# Mutations at the interface of a nanobody with the RQC P-site tRNA stabilizing factor

The target was the RQC P-site tRNA stabilizing factor from the Terrabacteria group.

Target sequence: MRLDRYLKVSRLIKRRSVAKEVADGGSIFVNGRVAKPSTEVKIGDELELKLGRNIIGVKVVLLLDHADVLQAEEMYEILYQESMTERRS

Starting nanobody, numbered sequentially along the chain: QVQLVESGGGLVQAGGSLRLSCAASGYSISRATTGWYRQAPGKERELVAGIARQFGRTYYADSVKGRFTISRDNAKNTVYLQMNSLKPEDTAVYYCAAVFRDRGGENYWGQGTQVTVSS

The predicted pose of the binder on its target:
Amino acid sequence: MRLDRYLKVSRLIKRRSVAKEVADGGSIFVNGRVAKPSTEVKIGDELELKLGRNIIGVKVVLLLDHADVLQAEEMYEILYQESMTERRS
Amino acid sequence: QVQLVESGGGLVQAGGSLRLSCAASGYSISRATTGWYRQAPGKERELVAGIARQFGRTYYADSVKGRFTISRDNAKNTVYLQMNSLKPEDTAVYYCAAVFRDRGGENYWGQGTQVTVSS
Repeated sequence: MRLDRYLKVSRLIKRRSVAKEVADGGSIFVNGRVAKPSTEVKIGDELELKLGRNIIGVKVVLLLDHADVLQAEEMYEILYQESMTERRS
Repeated sequence: QVQLVESGGGLVQAGGSLRLSCAASGYSISRATTGWYRQAPGKERELVAGIARQFGRTYYADSVKGRFTISRDNAKNTVYLQMNSLKPEDTAVYYCAAVFRDRGGENYWGQGTQVTVSS
């Protein structure tokens, strides 16, 4: 499955045009390598998404051609979430 | 056997509140993403609220944000939808649904509960 389609169907990036732009900008990694919108995604792949100030790492666990919001949540497993700025009280 | 049973629907005046329950059996709700859908006569079924298996992230349709709250009680194996400030436009059959990644990502549905909001 194309990376840009996977990101859109999984709702990790809601709009496919945004998914293409983010990937073209070098902000998405597949198995540690910078990816293009056309990069093939397979079950077991690990993705890192740099989305503004947030970094999200996910594992691909299910590939669906179409998904509603609930189905999309089950397409990936969250491995880590990080923020560029972290404050403690 | 996976089974979802909705309850708590009924007739309520505009501005009122209801709490829907989705009692699950045959699985633990901690292993599924669960949500509430609704369908009014002549309209398409729409997702109203969802609660993700992972970290309990929640989703709400724009039309219900600030009025509805989804929650779960793992000990009772039940997912709730608290509906406040109800409007006639909220009138619909409300369905509970669950999604499992290890079952191909298909929705499993309850039979639905009617909610009617009168002016």

All structures and effects on binding were computed rather than measured, and these predictions may be mistaken.

## CDR3 and its neighbours

The variant carrying R to H at position 101, in the binder's CDR3, was predicted to bind more tightly than the starting design. R101 had rested against target V61 and E74 and formed a salt bridge with E77. Histidine kept the packing and exchanged the salt bridge for hydrogen bonds to E74, including one from its backbone, while binder Q54 gained packing against target I78. A shorter polar side chain may have fitted better beside E74. This variant became the current lead.

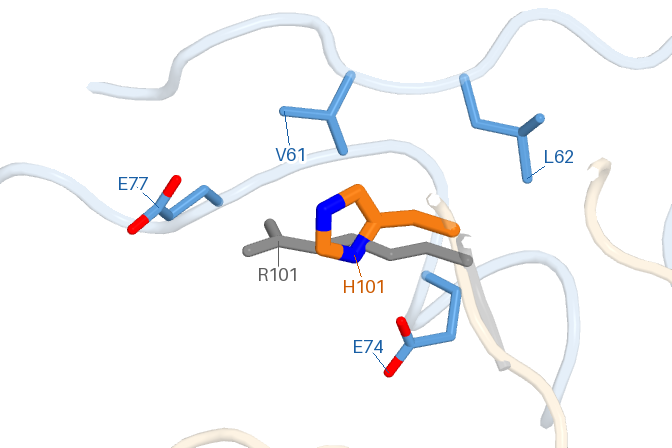
R to H at binder position 101, with the old side chain in gray, the new one in orange and target V61, L62, E74 and E77 in blue. Dashes in these pictures mark polar contacts in a single prediction; the description keeps to bonds found in a majority of the models.

With T to A at position 33 in CDR1 and G to Y at position 104 in CDR3, predicted affinity fell. Alanine still lay against target L70 and E74 but lacked threonine's hydrogen bonds to E74. Tyrosine only grazed target L64, where glycine had grazed L62 and L64. Elsewhere, binder H101 lost its packing and backbone hydrogen bond with E74, and binder R57 lost a hydrogen bond to target Y76. A looser hold on E74 was a plausible cause, although the mutations were not separated.

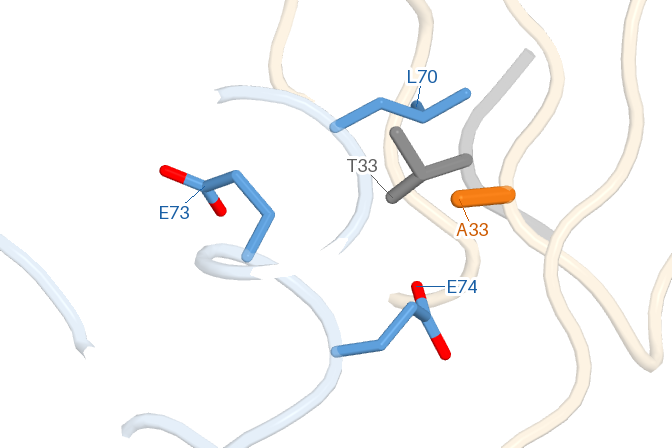
T to A at binder position 33, with target L70, E73 and E74.

Combining G to D at position 50 in CDR2 with G to E at position 104 made for a far worse predicted binder. G50 had lightly touched target L70, and G104 had done the same at L62 and L64. The variant could not be placed reliably on the target, so its contacts were unknown. A carboxylate crowded against the hydrophobic L70 may have been costly.

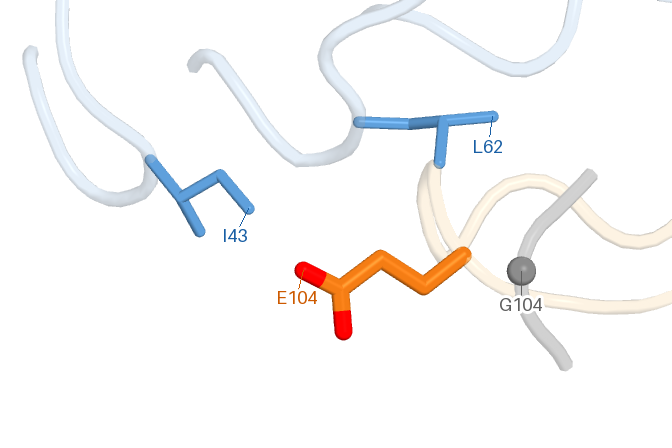
G to E at binder position 104, with the variant laid onto the current lead's pose beside target I43 and L62.

The computed effect of G to S at position 104 alone was reduced binding relative to the current lead. Like glycine, serine made only glancing contact with target L62 and L64, so the contacts did not explain the decline.

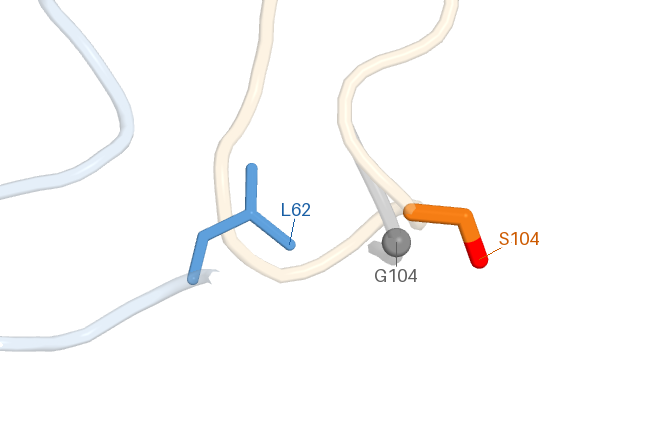
G to S at binder position 104, with target L62.

Another CDR3 mutation, N to K at position 107, brought a predicted improvement. Asparagine had scarcely reached target D68 and Q71 in the current lead, whereas lysine formed a salt bridge with D68 and lay along Q71. Its length and positive charge probably made a marginal position useful. The variant, carrying H101 and K107, became the current lead.

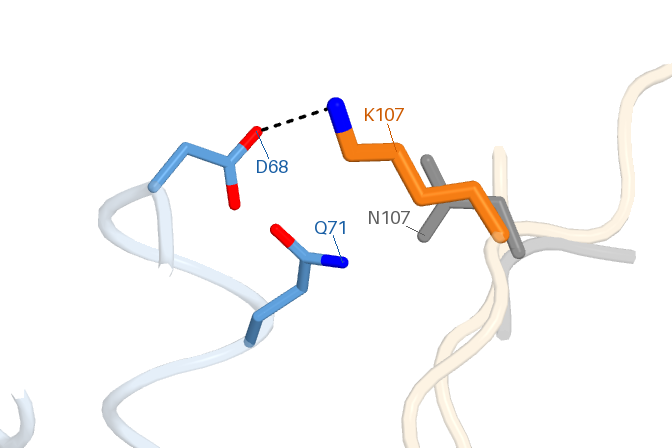
N to K at binder position 107, with target D68 and Q71.

## The surface around target L70 and E74

The variant with G to F at position 35, in CDR1, was predicted to bind far less tightly than the current lead. Glycine had just brushed target L70, and phenylalanine left no dependable model of the complex. The space beside L70 was probably too small for an aromatic ring.

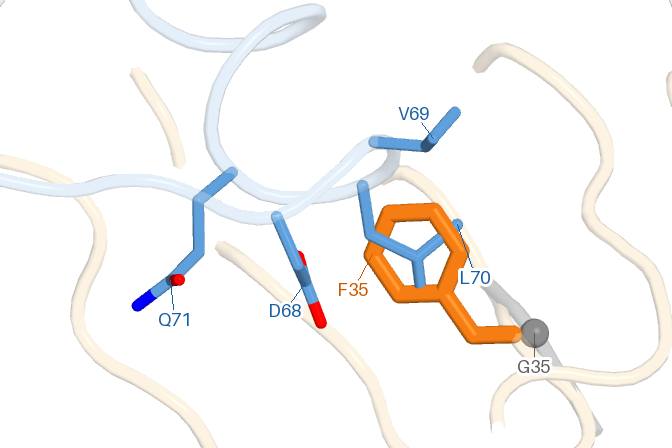
G to F at binder position 35, with the variant superimposed on the current lead's pose beside target D68, V69, L70 and Q71.

With A to M at position 52 in CDR2 and H to N at position 101, modelled affinity rose. Alanine had contacted only target E73, while the longer, flexible methionine also reached the hydrophobic L70. Asparagine stayed against target V61 and E74 but gave up the contact with L62 and the hydrogen bonds to E74 that histidine had made in the current lead. Binder Q54 gained hydrogen bonds to the backbone and side chain of E73, and binder T33 lost its backbone hydrogen bond to E74. The gains in CDR2 may have outweighed these losses, but neither mutation could be credited alone. Both joined K107 in the current lead.

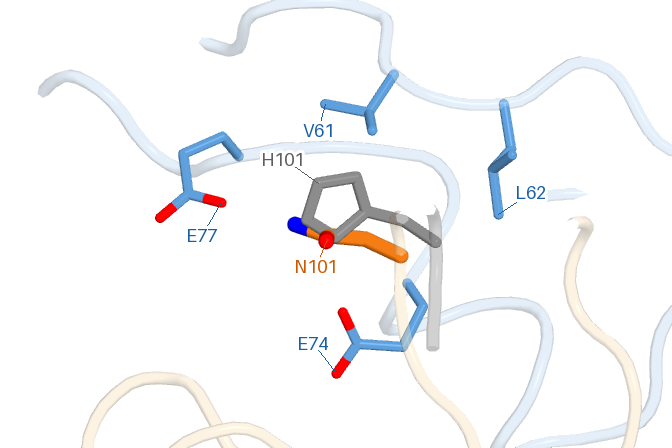
H to N at binder position 101, with target V61, L62, E74 and E77.

Pairing G to L at position 35 with Y to F at position 59 in CDR2 gave a much poorer binder in the prediction. G35 had bordered target L70, and Y59 had leaned on V69. No trustworthy arrangement of the complex emerged. Since phenylalanine retained tyrosine's ring, the added bulk at position 35 was the likelier cause.

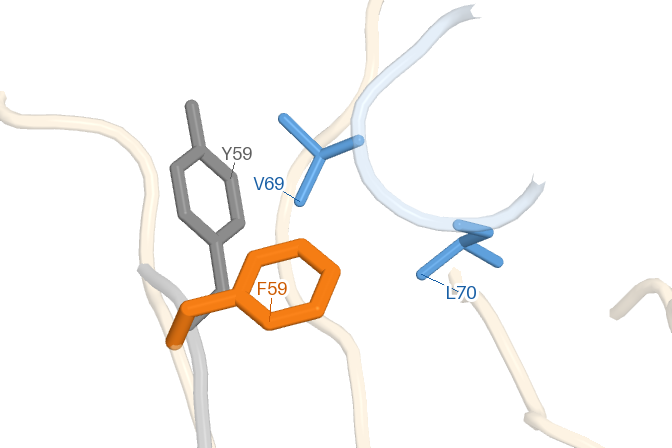
Y to F at binder position 59, with the variant overlaid on the current lead's pose beside target V69 and L70.

The binder received T to S at position 33 and G to P at position 105 in CDR3, and the predicted outcome was a decline. Serine preserved the packing against target L70 and E74 and the hydrogen bond to E74. Proline kept the backbone hydrogen bond to target Q71 and added contact with L64. Binder R57 gained a hydrogen bond to target Y76, but L47 in the binder's framework came away from target L70. Looser packing around L70 or a stiffened loop may have been responsible.

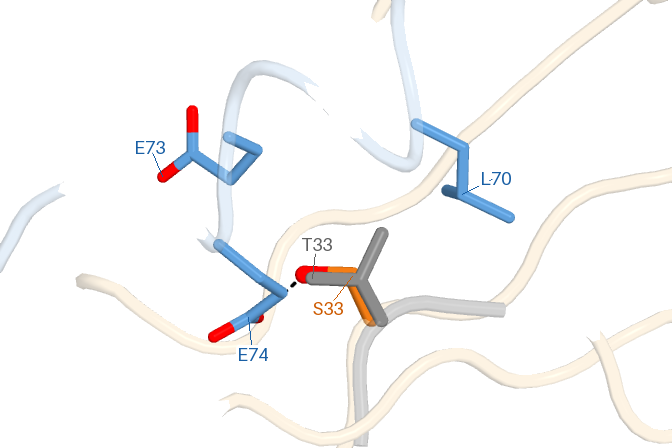
T to S at binder position 33, with target L70, E73 and E74.

The variant with only G to L at position 35 was predicted to bind far less tightly than the current lead. Glycine's light contact with target L70 gave way to a complex that could not be modelled reliably. This mutation was therefore sufficient for a large loss without the change at position 59. Together with the result for phenylalanine at position 35, it suggested that glycine was valuable for the room it left beside target L70, despite hardly touching it.

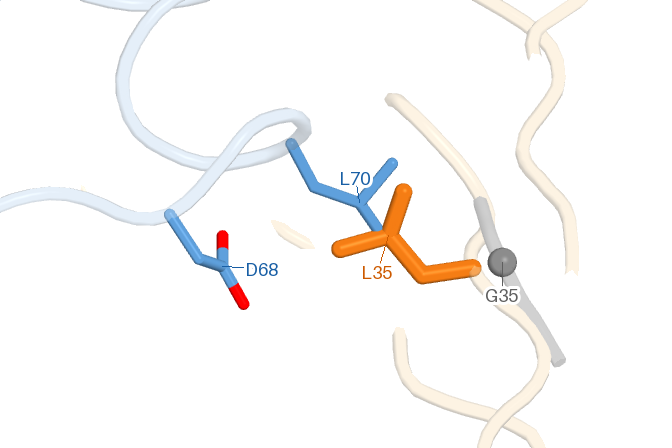
G to L at binder position 35, with the variant laid onto the current lead's pose beside target D68 and L70.

## CDR2, CDR3 and the target's glutamates

With R to Y at position 53 in CDR2, predicted affinity fell. Arginine had formed salt bridges with target E74 and E77. Tyrosine instead packed against E73 and E74 and hydrogen-bonded to the backbone of Y76. Binder T33 and N101 gained hydrogen bonds to E74 and N101 reached target L62, while binder Q54 lost its bond to the E73 backbone. The new contacts apparently did not compensate for the lost charge pairing.

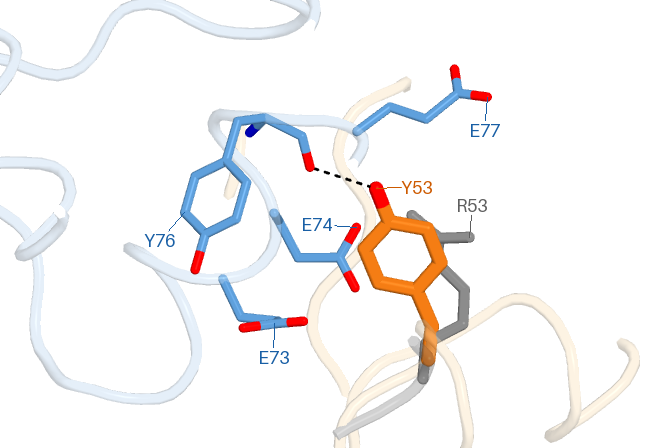
R to Y at binder position 53, with target E73, E74, Y76 and E77.

N to R at position 101, a return to the starting residue, made for a worse predicted binder. Arginine kept the packing against target V61 and E74 and restored the salt bridge with E77, so the contacts alone did not account for the result. It agreed, however, with the earlier preference for histidine over arginine. Confining a long, charged side chain here may have cost more than the salt bridge returned.

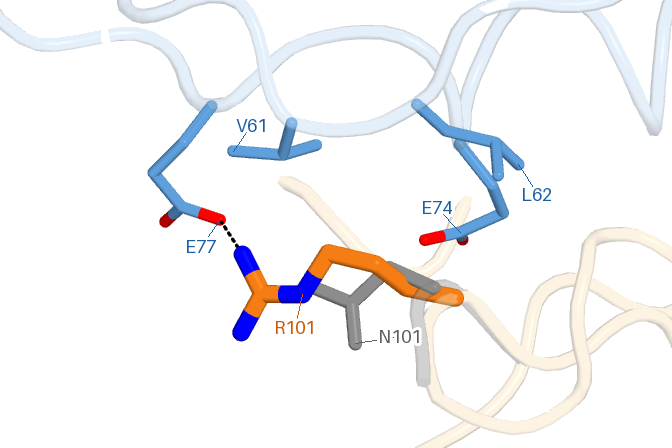
N to R at binder position 101, with target V61, L62, E74 and E77.

The modelled effect of R to N at position 53 was weaker binding. The short, neutral asparagine hardly reached target E74, and the salt bridges with E74 and E77 disappeared. As with tyrosine, binder T33 and N101 gained hydrogen bonds to E74, and binder Q54 lost its bond to the target E73 backbone. This again pointed to a need for reach and positive charge.

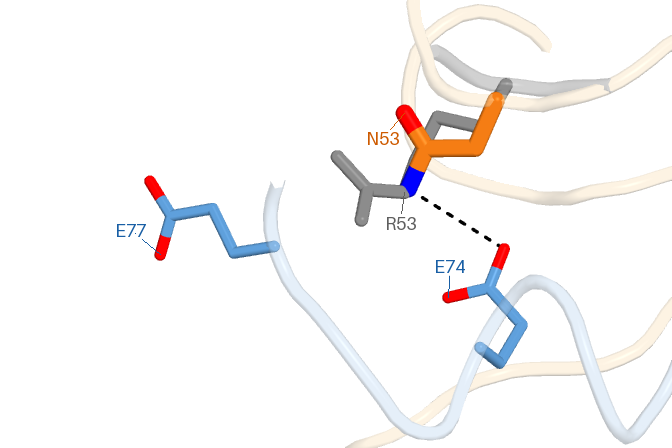
R to N at binder position 53, with target E74 and E77.

## The edges of the interface

F to L at position 55 in CDR2 brought essentially no predicted change. Leucine rested on I78, in a target strand, as phenylalanine had, which suggested that this hydrophobic contact did not require an aromatic ring. The current lead kept F55.

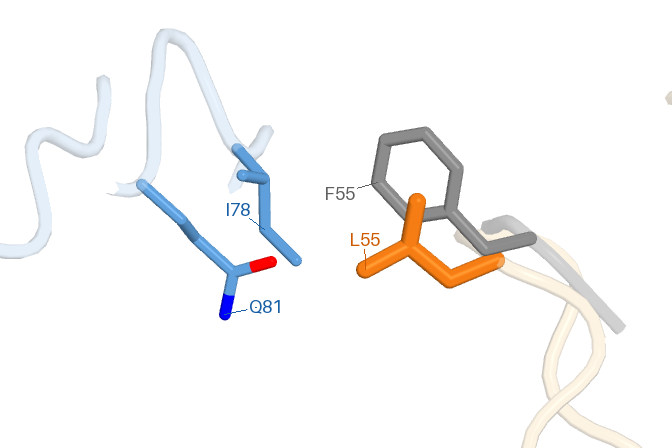
F to L at binder position 55, with target I78 and Q81.

The variant with only G to E at position 104 was expected to bind about as tightly as the current lead. Glutamate skimmed target L62 and L64 just as glycine had, and was not carried forward. Its tolerance here implicated aspartate at position 50 in the earlier paired loss, although the current lead had changed in between.

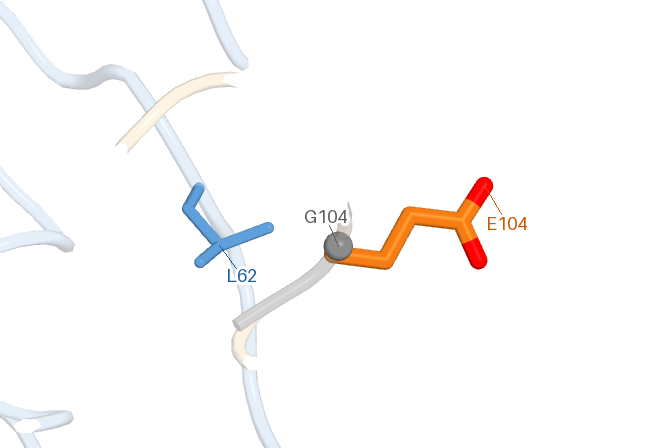
G to E at binder position 104, with target L62.

## Along the target helix

With R to S at position 57 in CDR2 and A to P at position 97 in CDR3, computed affinity fell sharply. R57 had formed a salt bridge with target E73, and A97 had lightly touched L70. Neither replacement kept a stable contact with the target, although binder N101 gained a hydrogen bond to E74. The lost charge pair, distortion of the base of CDR3 by proline, or both could have explained the drop.

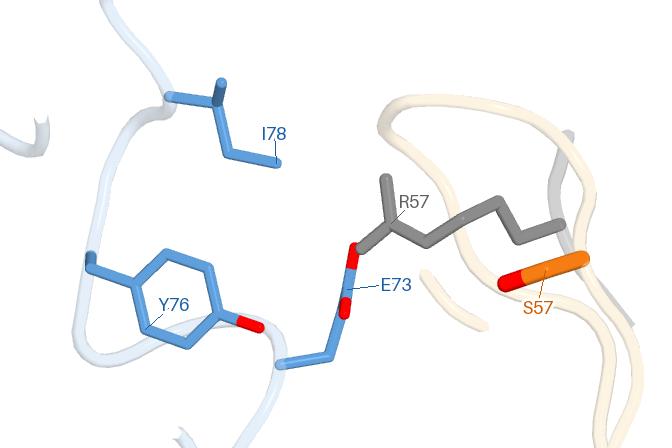
R to S at binder position 57, with target E73, Y76 and I78.

F to Y at position 55 together with V to Y at position 99 in CDR3 made for a far worse predicted binder. F55 had contacted target I78, and V99 had nestled among L70, Q71 and E74. The variant had no well-defined placement on the target. A large ring in the space occupied by valine seemed the likelier difficulty, but neither mutation was examined alone.

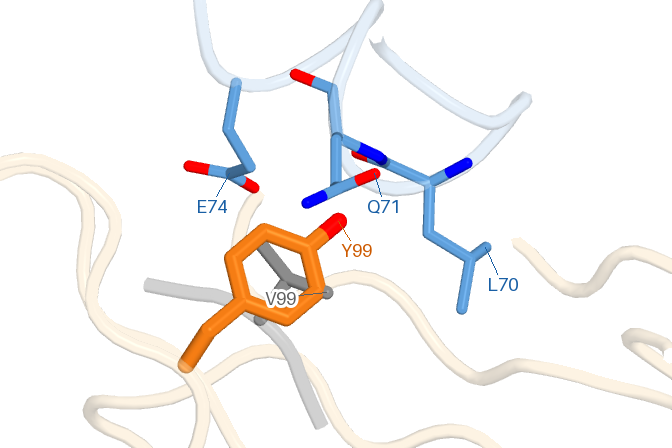
V to Y at binder position 99, with the variant superimposed on the current lead's pose beside target L70, Q71 and E74.

The joint effect of M to Y at position 52 and R to V at position 53 was a large reduction in predicted binding. Tyrosine preserved methionine's contacts with target L70 and E73, but valine only grazed E74 and could not replace the salt bridges with E74 and E77. Binder Q54 also lost its hydrogen bonds to the backbone and side chain of E73. Removing arginine probably contributed, as before, while the share due to tyrosine remained unresolved.

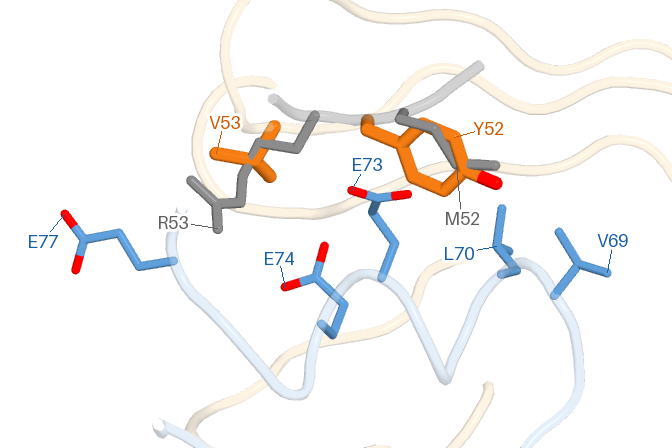
M to Y at binder position 52 and R to V at position 53, with target V69, L70, E73, E74 and E77.

The binder received R to K at position 53 and N to H at position 101, and the computed outcome was a decline. Lysine kept the salt bridge with target E74 but not that with E77. Histidine retained the packing against target V61 and E74, adding contact with L62 and a backbone hydrogen bond to E74. Binder T33 regained its backbone bond to E74, while binder Q54 lost its bond to the target E73 backbone. Positive charge alone may have been insufficient at position 53, although the accompanying mutation left this uncertain.

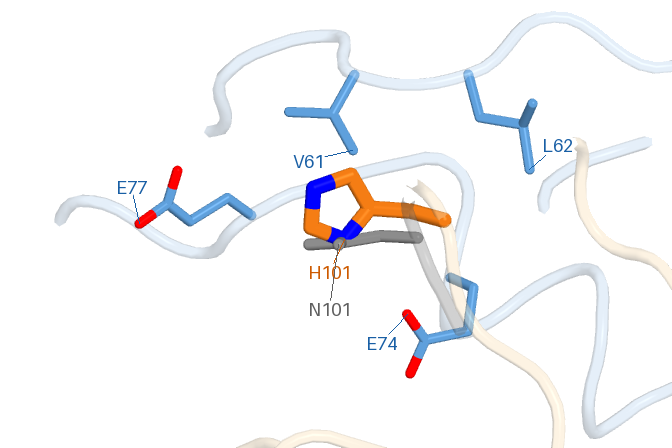
N to H at binder position 101, with target V61, L62, E74 and E77.

## The interface as a whole

The best design overall differed from the start by A to M at position 52, R to N at position 101 and N to K at position 107. It was predicted to bind far better than the starting nanobody, and its interface was modelled with confidence.

Final sequence: QVQLVESGGGLVQAGGSLRLSCAASGYSISRATTGWYRQAPGKERELVAGIMRQFGRTYYADSVKGRFTISRDNAKNTVYLQMNSLKPEDTAVYYCAAVFNDRGGEKYWGQGTQVTVSS

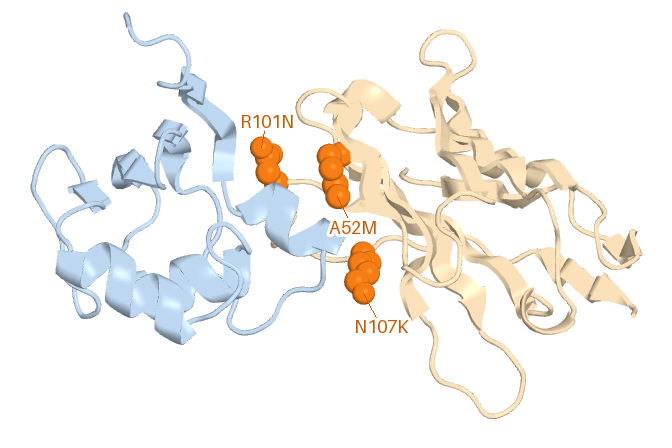
The whole final complex, with the target in pale blue, the binder in pale orange and the side chains that differ from the start as orange spheres.

The predictions favored a binder that fitted closely around target V69 and L70 and met the nearby acidic residues with long, positive side chains. Binder T33, Y37, L47, M52, Y59 and V99 supplied the packing. Binder R53 paired with target E74 and E77, R57 with E73, and K107 with D68. Hydrogen bonds ran from binder T33 to E74, Y37 to D68, the G105 backbone to Q71, and Q54 to the target backbone at E73, Y76 and I78. Position 101 was better served by a compact polar residue than by arginine, and position 55 accepted either phenylalanine or leucine against target I78.

The predictions most clearly disfavored bulky replacements for G35 and the removal of R53. On the weaker evidence of paired mutations, they also argued against shrinking T33, removing R57, or placing aspartate at position 50, proline at 97 or tyrosine at 99. Nothing tried at position 104 improved on glycine. The favored design left room for target L70 and placed positive charge selectively, since an added salt bridge did not always raise predicted affinity.